# Tuning a minibinder against a LAGLIDADG homing endonuclease

The target is a bacterial protein containing a LAGLIDADG homing endonuclease domain, from a family known for cutting DNA.

Target sequence: MEQGLLLGVLIGEGHFGGDGKQPHITVRMHTRHQRLFETLLRLCPESRLYGPYTHGGRNYFQWMVRGQALRESLVPLLDRLPLAETDDYVYERYTEMKRKYGL

Starting binder, 78 residues: GKYTLKQVKKMAKKRMKRIAKRLRKEDPNLGLELDYQYDKKNKVLAAFLKAYSAVSVQVDQEDGAIWAQDENGKDVDD

Folding the sequences together gives this model.
Amino acid sequence: MEQGLLLGVLIGEGHFGGDGKQPHITVRMHTRHQRLFETLLRLCPESRLYGPYTHGGRNYFQWMVRGQALRESLVPLLDRLPLAETDDYVYERYTEMKRKYGL
Amino acid sequence: GKYTLKQVKKMAKKRMKRIAKRLRKEDPNLGLELDYQYDKKNKVLAAFLKAYSAVSVQVDQEDGAIWAQDENGKDVDD
């Protein structure tokens, strides 16, 4: 069940990218979703929750997994989830990140 | 990994200047005034452009990693 929650959150709100040297996956949502972020932290213990940030009329947290945690934990988990069967656009973004950073 | 706060502010400002140069093509009067927010727990410096643009730059103080994102969290190229 919690793996399906992670998949759903990443499809809806996830960004797959990197800083040019290391990949990262981020989720940015309003601080009202704090309990969801607490769940993401439990699911991915080496993730980080940044914020709250208040900027440009926005009030949000950013959850991020990058570096070793992404390479060794989150990517192997996501590869076992039915992302390709669930959403083509997000799957393309995920695979582009993997290709760019050698995952 | 070890950067001072002064160093990470300089890194963030440098990255933001490159991004702002591109943004000024569409808004020539865009200011480069920054608002800094330091996340002490994570040791990450976030810099936000005070103008109406929501572009942010974050620098990790421990390893110097730096990333830039728009208001929706999408990566921004410099």

The site is a face of β-strands and neighboring loops, with target aromatics (H24, Y50, Y53, H55) lying among arginines (R28, R58, R66). All structures and binding effects here are computed, not measured. Each variant is compared with the reference, the best design so far.

## V to M at position 44

Binder V44, on strand 2, packs against target Y50. What does a longer methionine do?

Prediction: Computed binding is essentially unchanged. M44 meets the same tyrosine, so either hydrophobic side chain seems adequate. The reference keeps valine.

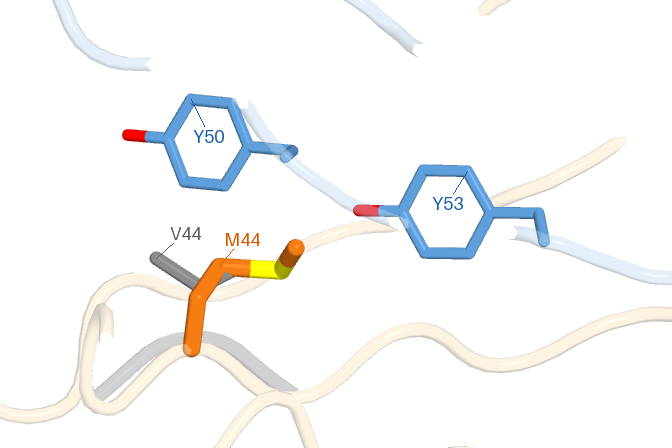
V to M at position 44 near target Y50 and Y53, with the old side chain gray, the new one orange and target residues blue. Only one of the repeated predictions is pictured each time, with dashes for its possible hydrogen bonds; the text counts only contacts that most of the models share.

## W to Y at position 67

Binder W67, on strand 4, lies against target H24, Y50 and M64. Can tyrosine stand in?

Prediction: The variant is expected to be a weaker binder and is dropped. Y67 keeps H24 and M64, adds D19 and hydrogen-bonds to R66, but loses Y50. Tryptophan's broader ring probably covers this patch better.

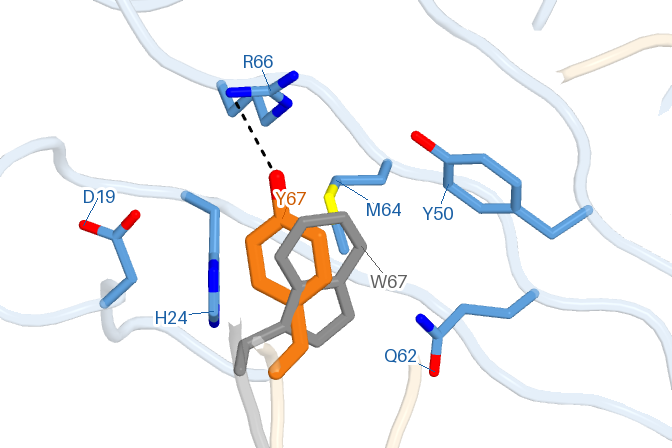
W to Y at position 67, with target H24, Y50, M64 and R66.

## D to M at position 39 and W to L at position 67

Binder D39, on strand 1, only grazes target L49, Y50, G51 and Y53, while W67 covers H24, Y50 and M64. How do two aliphatic replacements fare?

Prediction: Computed binding falls sharply, and no reliable complex emerges. Losing the large ring may contribute, but the two effects cannot be separated. Neither mutation is kept.

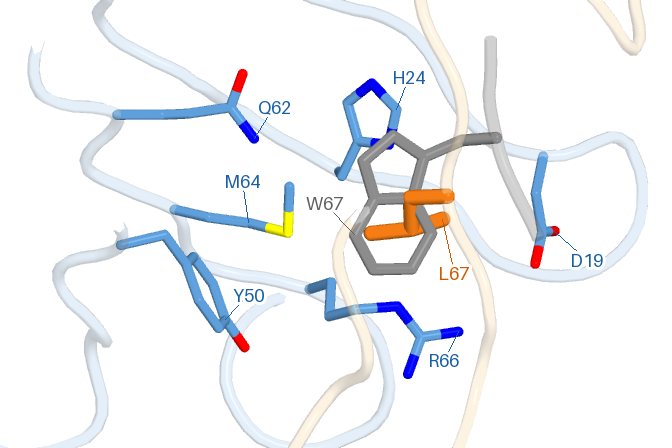
W to L at position 67, with target H24, Y50 and M64.

## D to E at position 39 and F to M at position 48

Binder D39 brushes target residues 49 to 51 and Y53, and binder F48, on strand 2, rests on target Y53 and H55. What follows from lengthening the acid and replacing the ring?

Prediction: This is expected to be a much weaker binder, with uncertain placement, and is discarded. Methionine may pack less well against the two rings, though either mutation could be responsible.

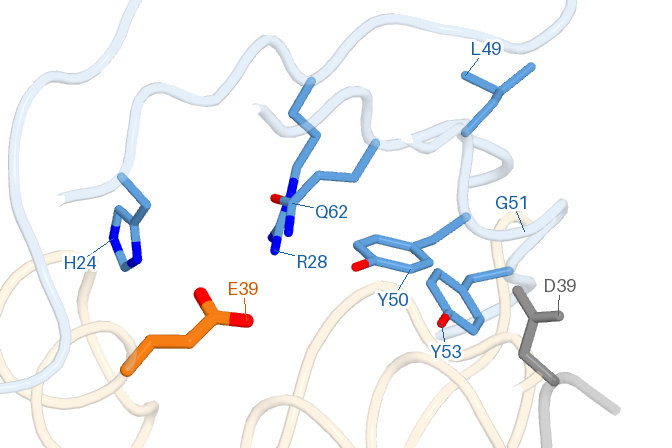
D to E at position 39, overlaid on the earlier design's pose, near target L49, Y50, G51 and Y53.

## V to A at position 8 and E to L at position 71

Binder V8, in helix 1, has no lasting target contact. Loop residue E71 hydrogen-bonds through its backbone to target R58. What does this pair do?

Prediction: Computed binding goes up, and both mutations enter the reference. L71 packs against R58, binder Q69 gains a hydrogen bond to target T26, and A8 stays off the interface. Leucine plausibly suits arginine's hydrocarbon stem, but neither mutation is tested alone.

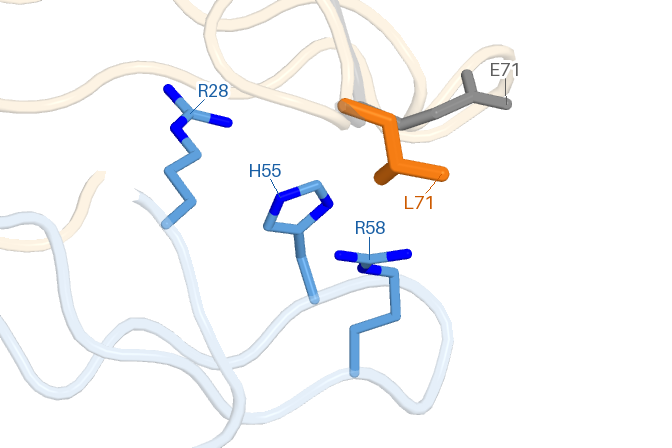
E to L at position 71, with target R28, H55 and R58.

## S to D at position 53

Binder S53, in a loop, touches target H55 and hydrogen-bonds to it through the backbone. What does an acid do here?

Prediction: A much stronger binder is expected, and it becomes the reference. D53 lies against target G56, while binder K74 and D75 gain packing on target H15 and H24, respectively. Negative charge may suit this arginine-rich face, but D53 forms no salt bridge, and the contacts leave the size of the gain unexplained.

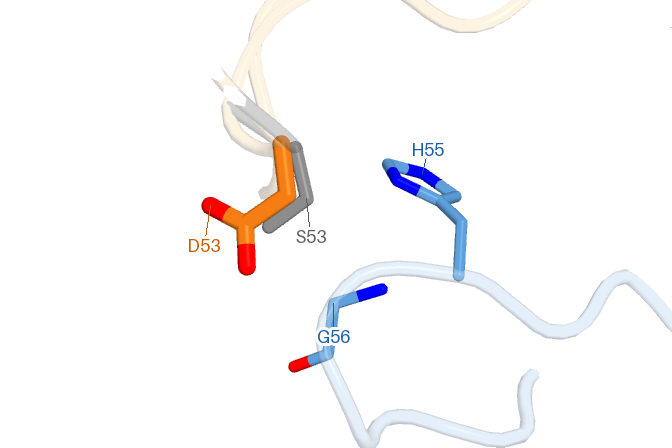
S to D at position 53, with target H55 and G56.

## D to E at position 75

Binder loop residue D75 hydrogen-bonds to the target's G18 backbone and to H24, which it also packs against. Does an extra methylene matter?

Prediction: Computed binding goes down, so aspartate stays. E75 keeps the G18 bond, touches G17 and forms a salt bridge with target K100, but leaves H24. That histidine contact may be worth more than the new charge pair.

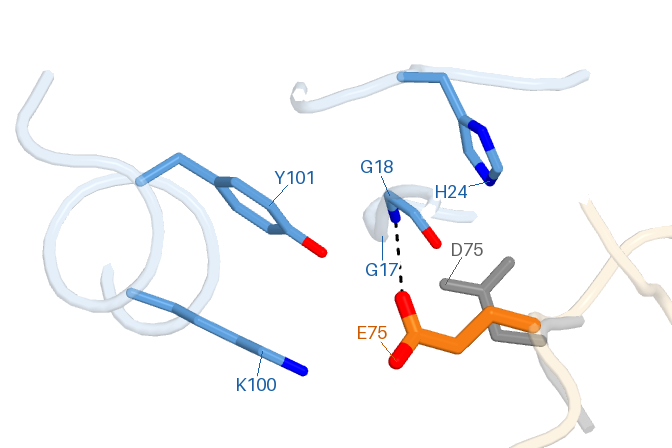
D to E at position 75, with target G17, G18, H24 and K100.

## D to Y at position 75

Binder D75 links target G18 and H24. How does a large aromatic compare?

Prediction: Expected binding is about the same, and the reference stands. Y75 spreads over target residues 15 to 18, H24 and T26, and still hydrogen-bonds to H24. The added packing may offset losing the G18 bond and binder D63's salt bridge to target R66.

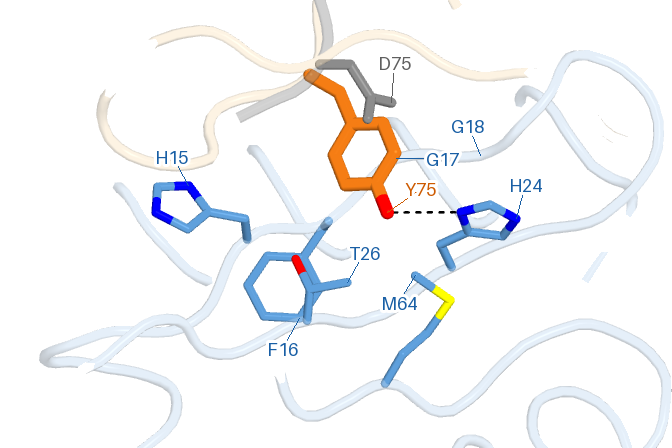
D to Y at position 75, with target H15, F16, G17, G18, H24 and T26.

## D to N at position 39

In the current reference, binder D39 touches target Y50 and hydrogen-bonds to the G51 backbone. Can a neutral amide do the job?

Prediction: The variant is expected to bind more weakly and is set aside. N39 retains Y50 but loses the G51 bond. The carboxylate is probably the better acceptor for that backbone.

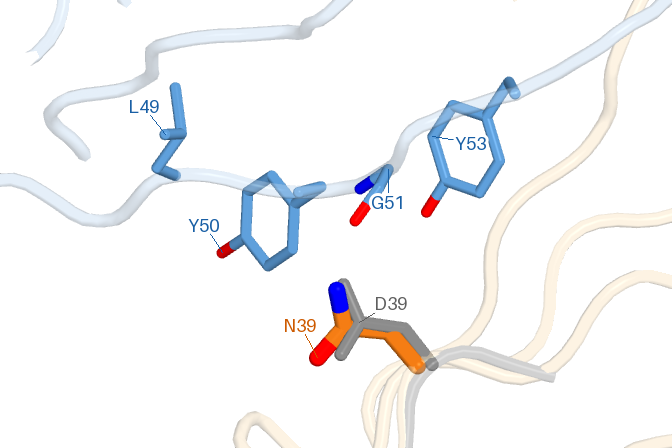
D to N at position 39, with target Y50 and G51.

## D to P at position 77

Binder D77, near the C-terminus, has no persistent target contact. What does proline change?

Prediction: Computed binding holds level. P77 also stays off the target, which likely explains the tolerance. The mutation is not adopted.

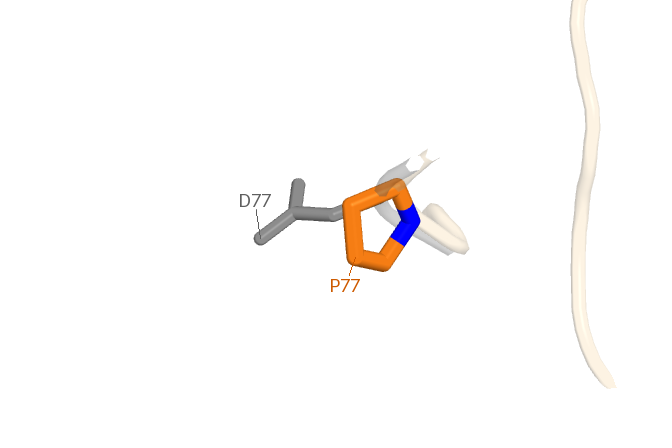
D to P at position 77, with no target residue close enough to show.

## Q to M at position 58

Binder Q58, on strand 3, hydrogen-bonds to target Q62. What if it becomes nonpolar?

Prediction: Little difference in binding is expected, and glutamine remains. M58 packs against target Y53, while binder Q69 picks up a bond to Q62, perhaps compensating.

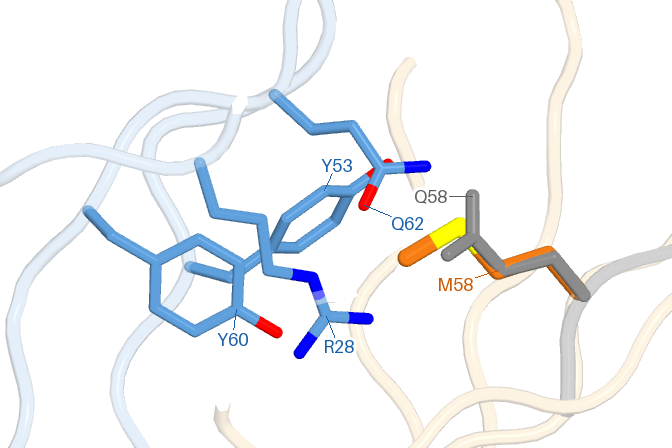
Q to M at position 58, with target Y53 and Q62.

## D to H at position 75

Binder D75 bonds to target H24 and the G18 backbone. How does histidine fare?

Prediction: Computed binding is comparable, so the reference is unchanged. H75 packs on G18 and H24 and preserves the H24 hydrogen bond. Aspartate, tyrosine and histidine all make this bond and glutamate does not, suggesting that it matters more than charge.

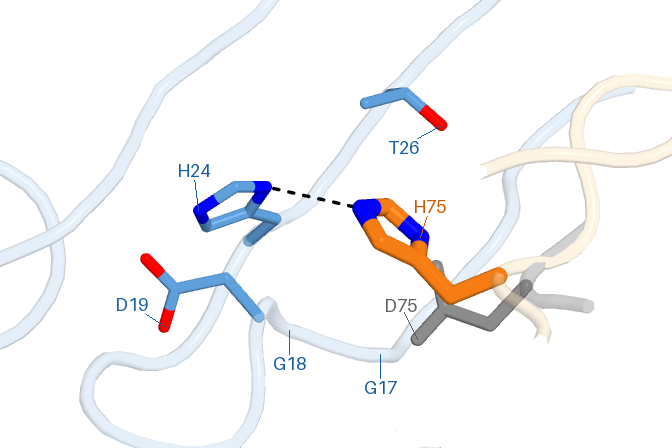
D to H at position 75, with target G18 and H24.

## N to T at position 42

Binder loop residue N42 hydrogen-bonds to the target's L49 backbone and touches Y50. What does threonine do?

Prediction: Expected binding hardly moves, and asparagine stays. T42 keeps Y50 and bonds through its own backbone to target R48. Several nearby hydrogen bonds are exchanged or lost, hinting that this edge can rearrange.

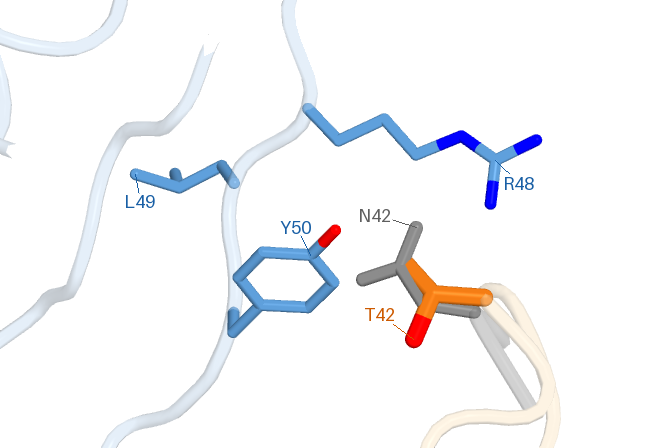
N to T at position 42, with target R48, L49 and Y50.

## Q to P at position 58 and L to F at position 71

Binder Q58 bonds to target Q62, and binder L71 rests on target R58. What happens with both replaced?

Prediction: Computed binding drops steeply, without a dependable binding mode, and both mutations are rejected. Proline lacks a backbone NH and could disrupt strand 3, although a cost from phenylalanine cannot be excluded.

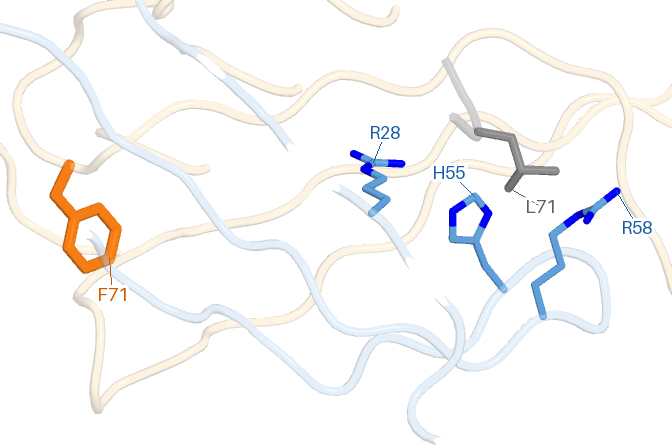
L to F at position 71, overlaid on the earlier design's pose, near target R28, H55 and R58.

## A to G at position 54

Binder A54, in a loop, makes no consistent target contact. Does removing its methyl group matter?

Prediction: The variant is expected to be a stronger binder and becomes the reference. G54 only skims target H55, but binder Y52 gains a backbone hydrogen bond to that histidine, while binder Q69 loses one to target R28. Glycine may let the loop adopt a better-fitting shape.

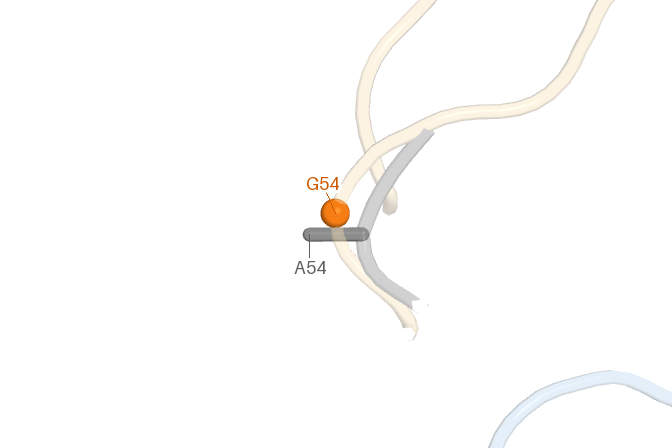
A to G at position 54, with no target residue close enough to show.

## D to L at position 39 and D to Y at position 60

Binder D39 bonds to the target's G51 backbone, and binder D60, on strand 3, forms a salt bridge with target R66. What does replacing both acids do?

Prediction: A far weaker binder is expected, with no trustworthy placement, so both aspartates stay. Neither replacement can reproduce the carboxylate interactions, a likely cause, though their separate costs are unknown.

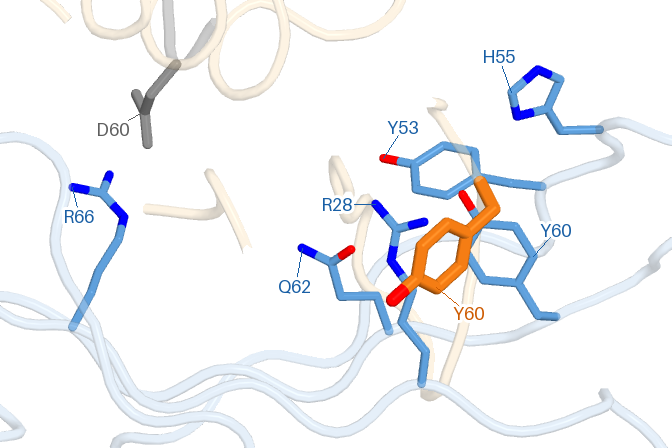
D to Y at position 60, overlaid on the earlier design's pose, near target Y53, Q62 and R66.

## What this target wants

The best design carries V to A at position 8, S to D at 53, A to G at 54 and E to L at 71. It is predicted to bind much more strongly than the start.

Final sequence: GKYTLKQAKKMAKKRMKRIAKRLRKEDPNLGLELDYQYDKKNKVLAAFLKAYDGVSVQVDQEDGAIWAQDLNGKDVDD

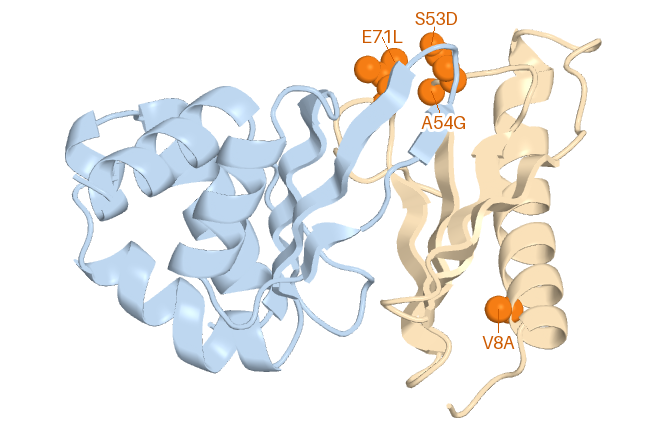
The final complex, with the target pale blue, the binder pale orange and the changed side chains as orange spheres.

The predictions favor hydrophobic binder strands over the target's rings: W67 on H24 and M64, F48 and A46 on Y53, and valine or methionine at 44 on Y50. Around these, binder D39 bonds to target G51, and binder D60 and D63 pair with target R66. Binder position 75 appears to need a side chain that hydrogen-bonds to target H24.

In the loop beside target H55, the predictions favor binder D53 and a flexible G54. Binder L71 is supported only together with A8.

They argue against tyrosine at binder position 67, asparagine at 39 and glutamate at 75. Paired mutations that remove binder D39 or put proline in strand 3 fare worst, though no single mutation can be blamed.